# Nanobody variants against PagR

The target is the transcriptional repressor PagR from *Peptoniphilus*.

Target sequence: MKKKIDKLENTAELLKVMAHPIRLRIVKNLIDNGPANVGSMQAKFHIPQPTVSSHLGKLRRAGILIANRNGTEIYYKVENEFILRLAKTLFKN

Starting nanobody, numbered sequentially along the chain: EVQLVESGGGLVQPGGSLRLSCAASGFTINEYDVIGWVRRAPGKGEELVARLNVLYGSTSYADSVKGRFTISADISKNTAYLQMNSLRVEDTAVYYCAKRSIFQPAGIGYFQYWGQGTLVTVSS

Modelled complex:
Amino acid sequence: MKKKIDKLENTAELLKVMAHPIRLRIVKNLIDNGPANVGSMQAKFHIPQPTVSSHLGKLRRAGILIANRNGTEIYYKVENEFILRLAKTLFKN
Amino acid sequence: EVQLVESGGGLVQPGGSLRLSCAASGFTINEYDVIGWVRRAPGKGEELVARLNVLYGSTSYADSVKGRFTISADISKNTAYLQMNSLRVEDTAVYYCAKRSIFQPAGIGYFQYWGQGTLVTVSS
Repeated sequence: MKKKIDKLENTAELLKVMAHPIRLRIVKNLIDNGPANVGSMQAKFHIPQPTVSSHLGKLRRAGILIANRNGTEIYYKVENEFILRLAKTLFKN
Repeated sequence: EVQLVESGGGLVQPGGSLRLSCAASGFTINEYDVIGWVRRAPGKGEELVARLNVLYGSTSYADSVKGRFTISADISKNTAYLQMNSLRVEDTAVYYCAKRSIFQPAGIGYFQYWGQGTLVTVSS
């Protein structure tokens, strides 16, 4: 019982974290344009850096993004299979 | 082995149209692929003119070609295309088809597989 509840709870958390316009924009951008750092997303979205960083943190903690260090910069990317399948439905043109 | 072979280049007058093809072999174009068209004009560097994210069909274009060029793919033919309309002398270049995965960083340097190129000449 505990394991089934945990699985559904994790799925619900992923959906809750995805349910925000800025986080959707971040996820879509990372899928469309590949890995990016905070500065490039701040510039592209015209959103204050603390706001972008806060949303990136939420996405990373939920397992939607992973962060990789490349020199002095941190790059974020989407590798989560569930999120990629969801994006196929959500962002199709 | 992964191969990309471009075709459809040639001589065309300004204002004309041309469609480039990029036939893939050694792999099947799939939803994790990002296809790009890169051009190199004489004496100039490389310019990414069009990119297709196969996952849900999103595209992007360089400002120099936006509204005139269209990238697409036909998965059943394992082929990507670049439709070039309203061609200008400035569009004269060797055009390369290139591929990366969506898991690679953005930028021309991250395209791992390249065709040999096809020449497009736009002149009177």

All structures and binding changes here are a model's predictions for each variant, not measurements.

## CDR2 and CDR3 around target D32

The first design carries V54I in the binder's CDR2 and ranks better than the start. The model cannot place the starting nanobody reliably, and I54 makes no consistent contact with the target, so contacts do not explain the gain. This variant becomes the working design.

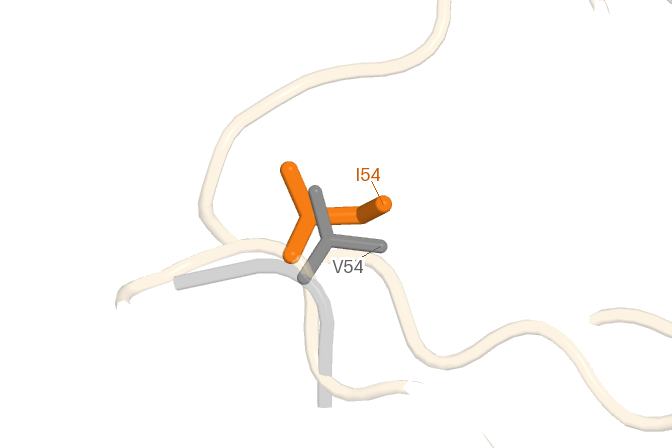
V54I, with the old side chain in gray and the new one in orange; target residues, blue in the close-ups, are too distant to be drawn here. Each close-up shows one of several predicted models, with close polar atoms joined by dashes; the text goes by what most predictions agree on, which may be fewer bonds.

R100G, in CDR3, brings a predicted gain and is kept. The arginine only grazes target D32, and the glycine has no lasting contact. Elsewhere, binder R51 comes to rest on target N33, while binder Y56 leaves target K28. Removing a long side chain that contributes little may let the loops settle differently.

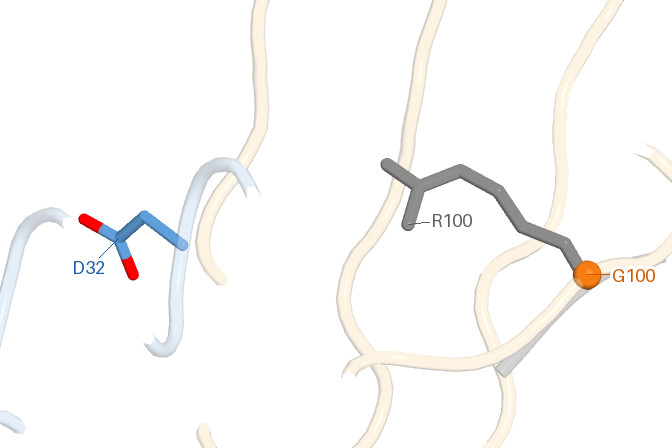
R100G beside target D32.

Together, the CDR2 mutations N53D and S58V rank far worse, and both are dropped. In the working design, N53 hydrogen-bonds to the backbone of target I31, and S58 to target D32. The variant has no dependable pose. A new negative charge near D32 and the loss of the serine hydroxyl are both plausible causes, but this design cannot separate them.

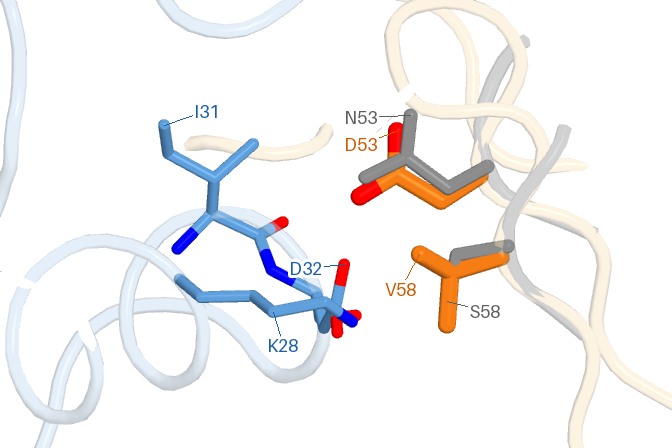
N53D and S58V laid onto the earlier design's pose, with target K28, I31 and D32.

Pairing R51Y in CDR2 with I102T in CDR3 gives a large predicted loss. Beforehand, R51 hydrogen-bonds to the backbone of target D32 and lies against target N33, while I102 rests on target L84. Afterwards, the model finds no convincing placement. Either the polar link or the hydrophobic contact could be what is missed, and neither mutation is kept.

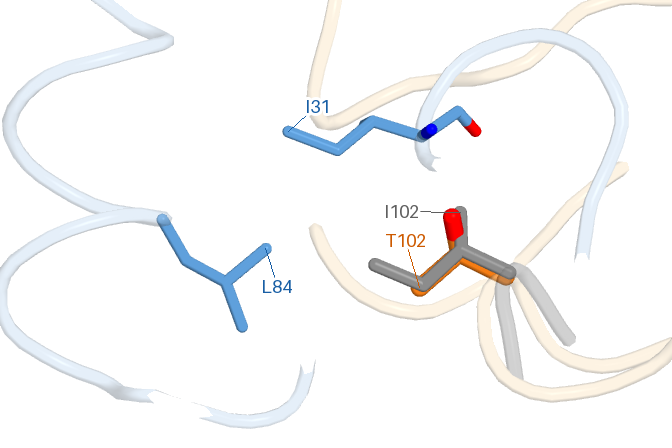
I102T laid onto the earlier design's pose, with target I31 and L84.

## Binder position 56 and the CDR3 loop

With Y56I in CDR2, the design ranks better. The tyrosine lies against target I31, D32, A87 and F91 and hydrogen-bonds to D32. Isoleucine gives up that bond and the I31 contact, but its backbone now hydrogen-bonds to the backbone of target N93. Binder N53 also gains a bond to the backbone of target D32, while binder R51 comes off target N33. A smaller aliphatic side chain may suit this largely hydrophobic patch by letting the main chain approach. Y56I is carried forward.

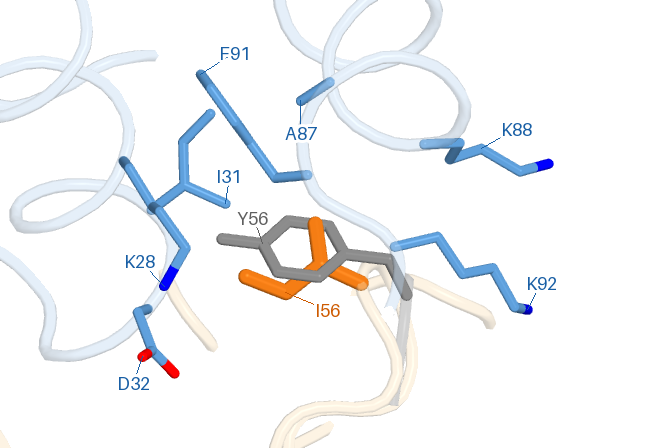
Y56I among target I31, D32, A87 and F91.

A design combining I56M and I102S ranks far worse and is set aside. Methionine still reaches target A87 and F91 and trades D32 for I31, but the backbone bond to target N93 is gone. At binder position 102, isoleucine lightly brushes target L30, I31, G34, P35 and L84, whereas serine no longer reaches L30 or L84. Binder Y32 also loses its hold on L84, although binder R51 regains target N33. Poorer cover of L84 or the missing backbone bond could be responsible, so neither mutation takes the blame alone.

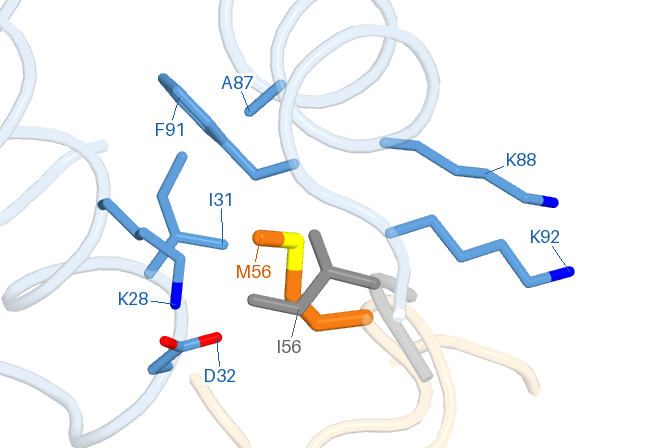
I56M with target I31, D32, A87 and F91.

I56L in CDR2 and F103W in CDR3 together yield a predicted gain, and both enter the working design. Leucine keeps the isoleucine's contacts, including the backbone bond, and adds target I31. Tryptophan exchanges the phenylalanine's packing against target E79 and L84 for a hydrogen bond to the backbone of target V78; unlike phenylalanine, it has a ring NH to donate. Binder I102 also settles onto L84. The credit belongs to the pair.

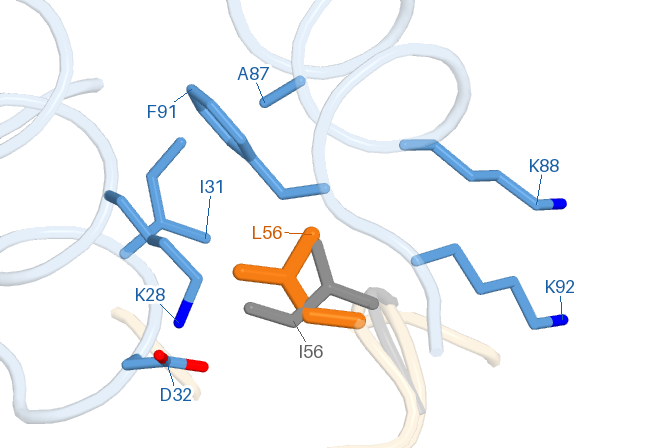
I56L surrounded by target I31, D32, A87 and F91.

## CDR1 and CDR3 along the helix bearing target L84

E31H, in CDR1, ranks worse. The glutamate forms a salt bridge with target K88, which histidine only skims. A mostly neutral ring is probably a poor substitute for a negative charge opposite this lysine, and E31 stays.

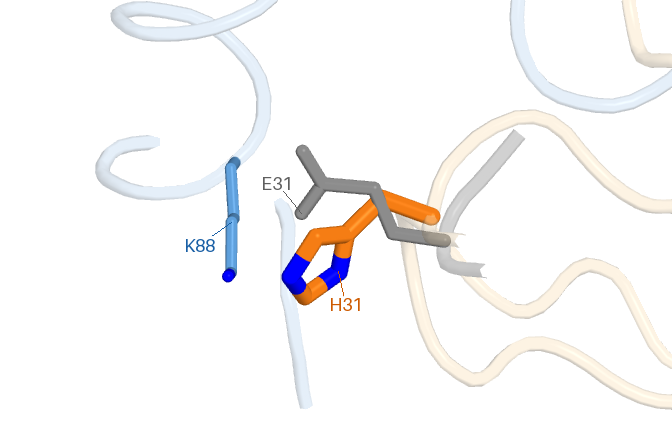
E31H opposite target K88.

The CDR3 mutation I102L produces a predicted loss and is not kept. Isoleucine sits against target L84, while leucine makes only glancing contact with it and with target L30, I31, G34 and P35. Binder W103 picks up packing on L84, without making up the difference. Since the two side chains are hydrophobic isomers, the position of the branch seems to matter.

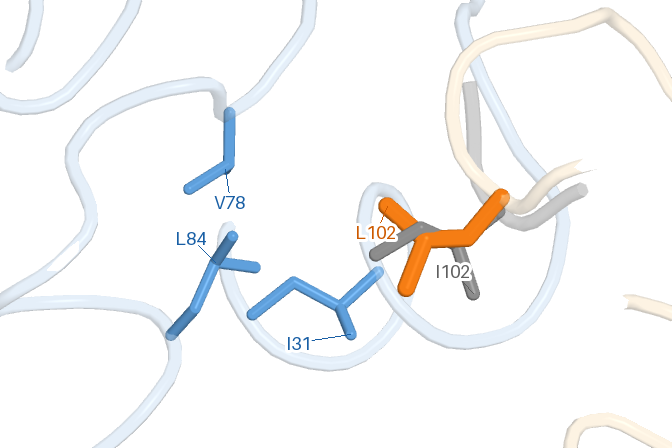
I102L near target I31, V78 and L84.

Y32L in CDR1 ranks worse than the working design. The tyrosine does two jobs, hydrogen-bonding to target E81 and covering target L84. Leucine, shorter and without a hydroxyl, holds no stable contact, which suggests that hydrophobicity alone is not enough here. The tyrosine is retained.

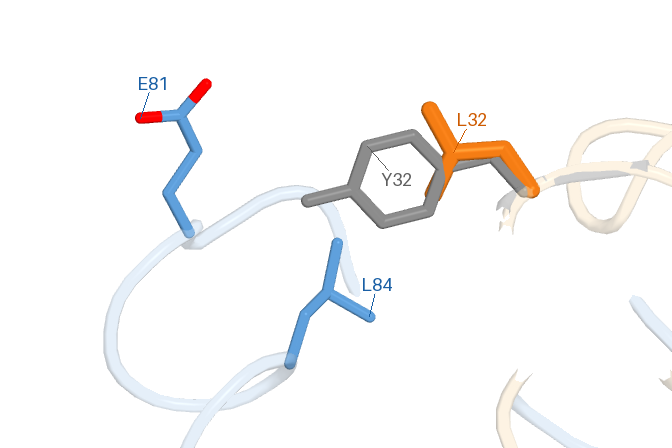
Y32L with target E81 and L84.

For I102Y in CDR3, the predicted loss is large. Tyrosine keeps the contact with target L84, adds target I31 and hydrogen-bonds to the backbone of target V78. However, binder W103 loses its own bond to that backbone. The bulky ring may be competing with its neighbour, so that extra contacts at one position come at the loop's expense. I102 remains.

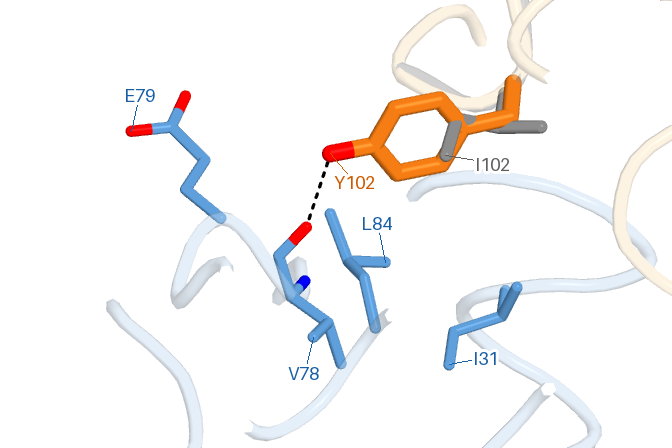
I102Y among target I31, V78, E79 and L84.

## CDR2 against target I31 and D32

The L56T design ranks far worse and is discarded. Threonine preserves the backbone bond to target N93 and hydrogen-bonds to target D32, but loses the leucine's packing on target I31, D32, A87 and F91. Binder S58 now merely leans on D32 instead of bonding to it. The backbone bond alone appears insufficient: position 56 probably also needs to fill the hydrophobic patch.

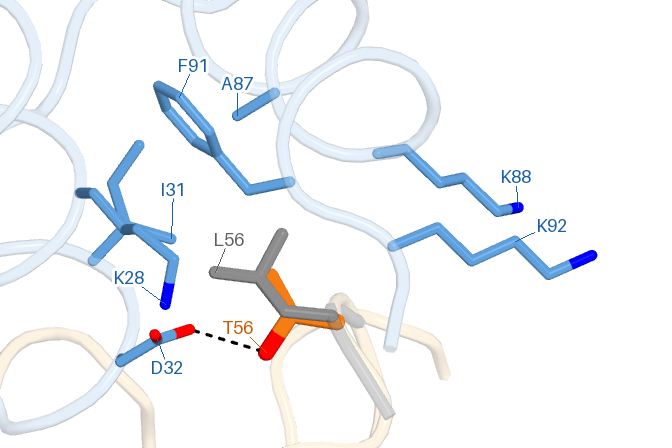
L56T facing target I31, D32, A87 and F91.

R51H comes out as a predicted loss. Arginine hydrogen-bonds to the backbone of target D32, a residue that histidine hardly reaches. Binder N53 loses its bond to the same backbone, and binder L56 its packing on D32. The long arginine may help seat this whole stretch of CDR2, and it stays.

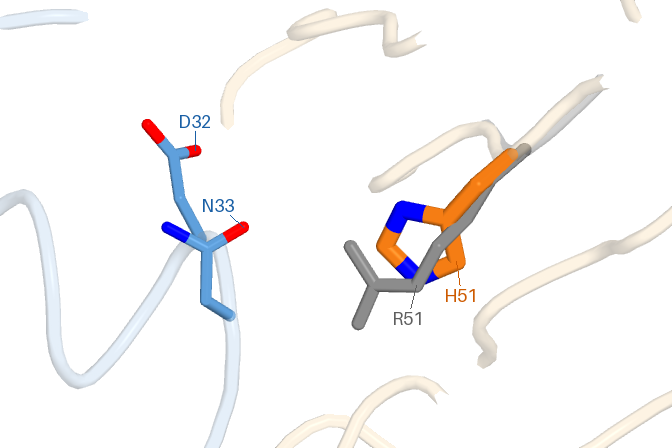
R51H next to target D32 and N33.

N53T leaves the ranking essentially unchanged. Asparagine hydrogen-bonds to the backbones of target I31 and D32; threonine keeps the D32 bond and packs against both residues. Binder I102 gains contact with I31, while binder L56 loses contact with D32. Added packing may roughly offset what is lost. The working design keeps N53.

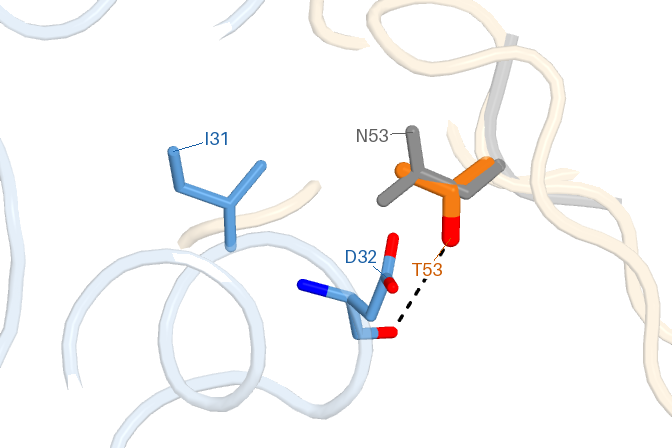
N53T alongside target I31 and D32.

## Contacts with target K88, K28 and N33

E31Y in CDR1, combined with the reversion W103F in CDR3, ranks worse. Tyrosine forfeits the salt bridge to target K88 and finds no steady partner. Phenylalanine returns to target E79 and L84, without the bond to the backbone of target V78. The result agrees with E31H in pointing to the salt bridge, but the share due to position 103 is unknown. Neither mutation is adopted.

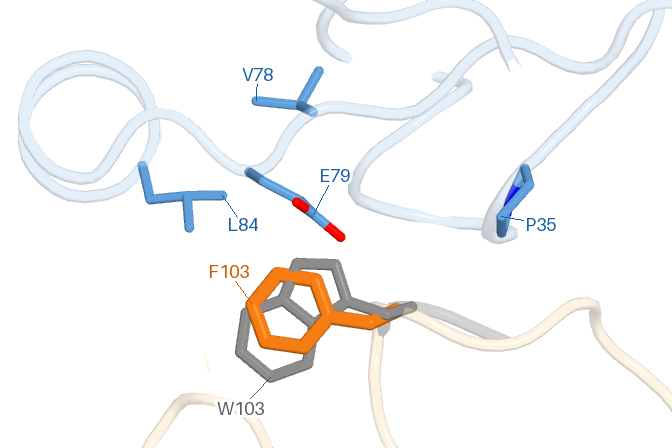
W103F with target P35, V78, E79 and L84.

A predicted loss follows S58D in CDR2. Serine hydrogen-bonds to target D32. Aspartate gains a salt bridge to target K28 and a hydrogen bond to target N93, but presses its negative charge against that of D32. Binder N53 adds a bond to D32, and binder L56 slips off target F91. Charge repulsion and lost packing probably outweigh the new bonds, and S58 is retained.

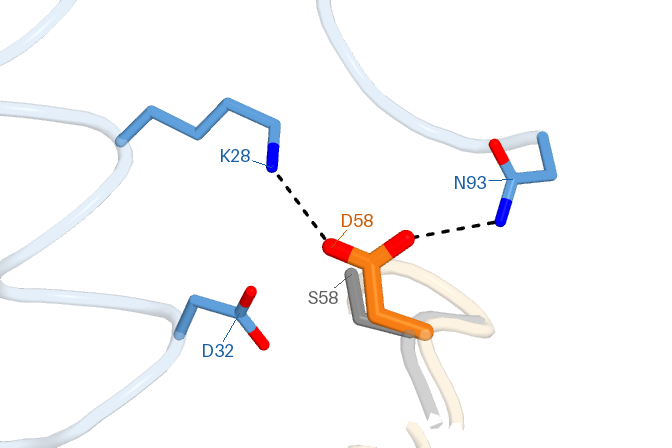
S58D among target K28, D32 and N93.

With A106L in CDR3, the design ranks about the same. Alanine shares a backbone-to-backbone hydrogen bond with target N33, whereas leucine packs against that residue. The exchange looks roughly even, and A106 stays.

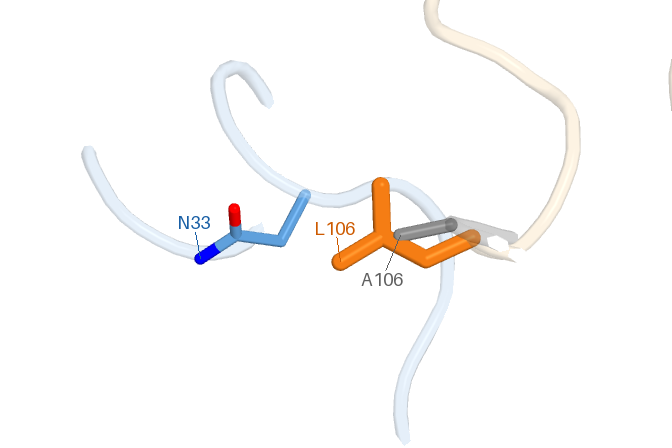
A106L beside target N33.

## The whole interface

The best design overall carries V54I, R100G, Y56L and F103W relative to the start. It ranks far better than the starting nanobody, and its interface is predicted with moderate confidence.

Final sequence: EVQLVESGGGLVQPGGSLRLSCAASGFTINEYDVIGWVRRAPGKGEELVARLNILLGSTSYADSVKGRFTISADISKNTAYLQMNSLRVEDTAVYYCAKGSIWQPAGIGYFQYWGQGTLVTVSS

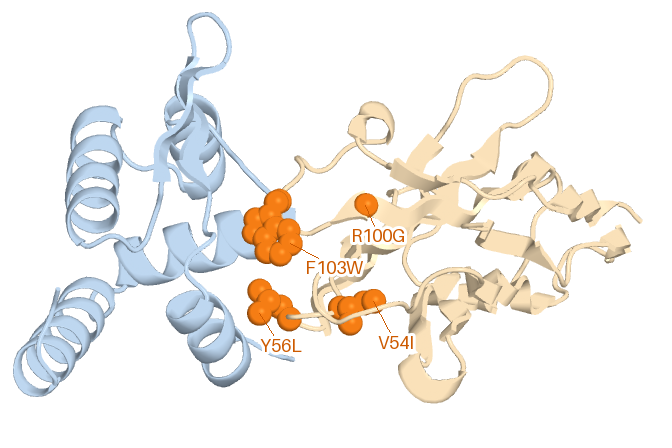
The final complex, with the target in pale blue, the binder in pale orange and the side chains that differ from the start as orange spheres.

In CDR2, the predictions favor a branched aliphatic residue at position 56. Leucine there covers target I31, D32, A87 and F91 while its backbone bonds to target N93. Beside it, binder L55 lies on target L84 and K88, and the backbone of binder G57 also bonds to N93, though neither position is varied. Around target I31 and D32, the preference is for hydrogen-bond donors: arginine at 51, asparagine or threonine at 53, and serine at 58.

In CDR1, the predictions favor glutamate at 31 opposite target K88, and tyrosine at 32 spanning target E81 and L84. In CDR3, they favor isoleucine at 102 against L84. Tryptophan at 103 bonds to the backbone of target V78, although its support comes only from paired mutations. Binder P105 rests on target P35, and position 106 accepts alanine or leucine. I54 and G100 are preferred even without steady target contacts.

The changes to avoid, by the same predictions, are a small polar residue at 56, an acidic residue close to target D32, loss of the charge at 31, and shorter side chains at 32 or 51. Position 102 calls for particular care, since every design that replaces its isoleucine ranks worse.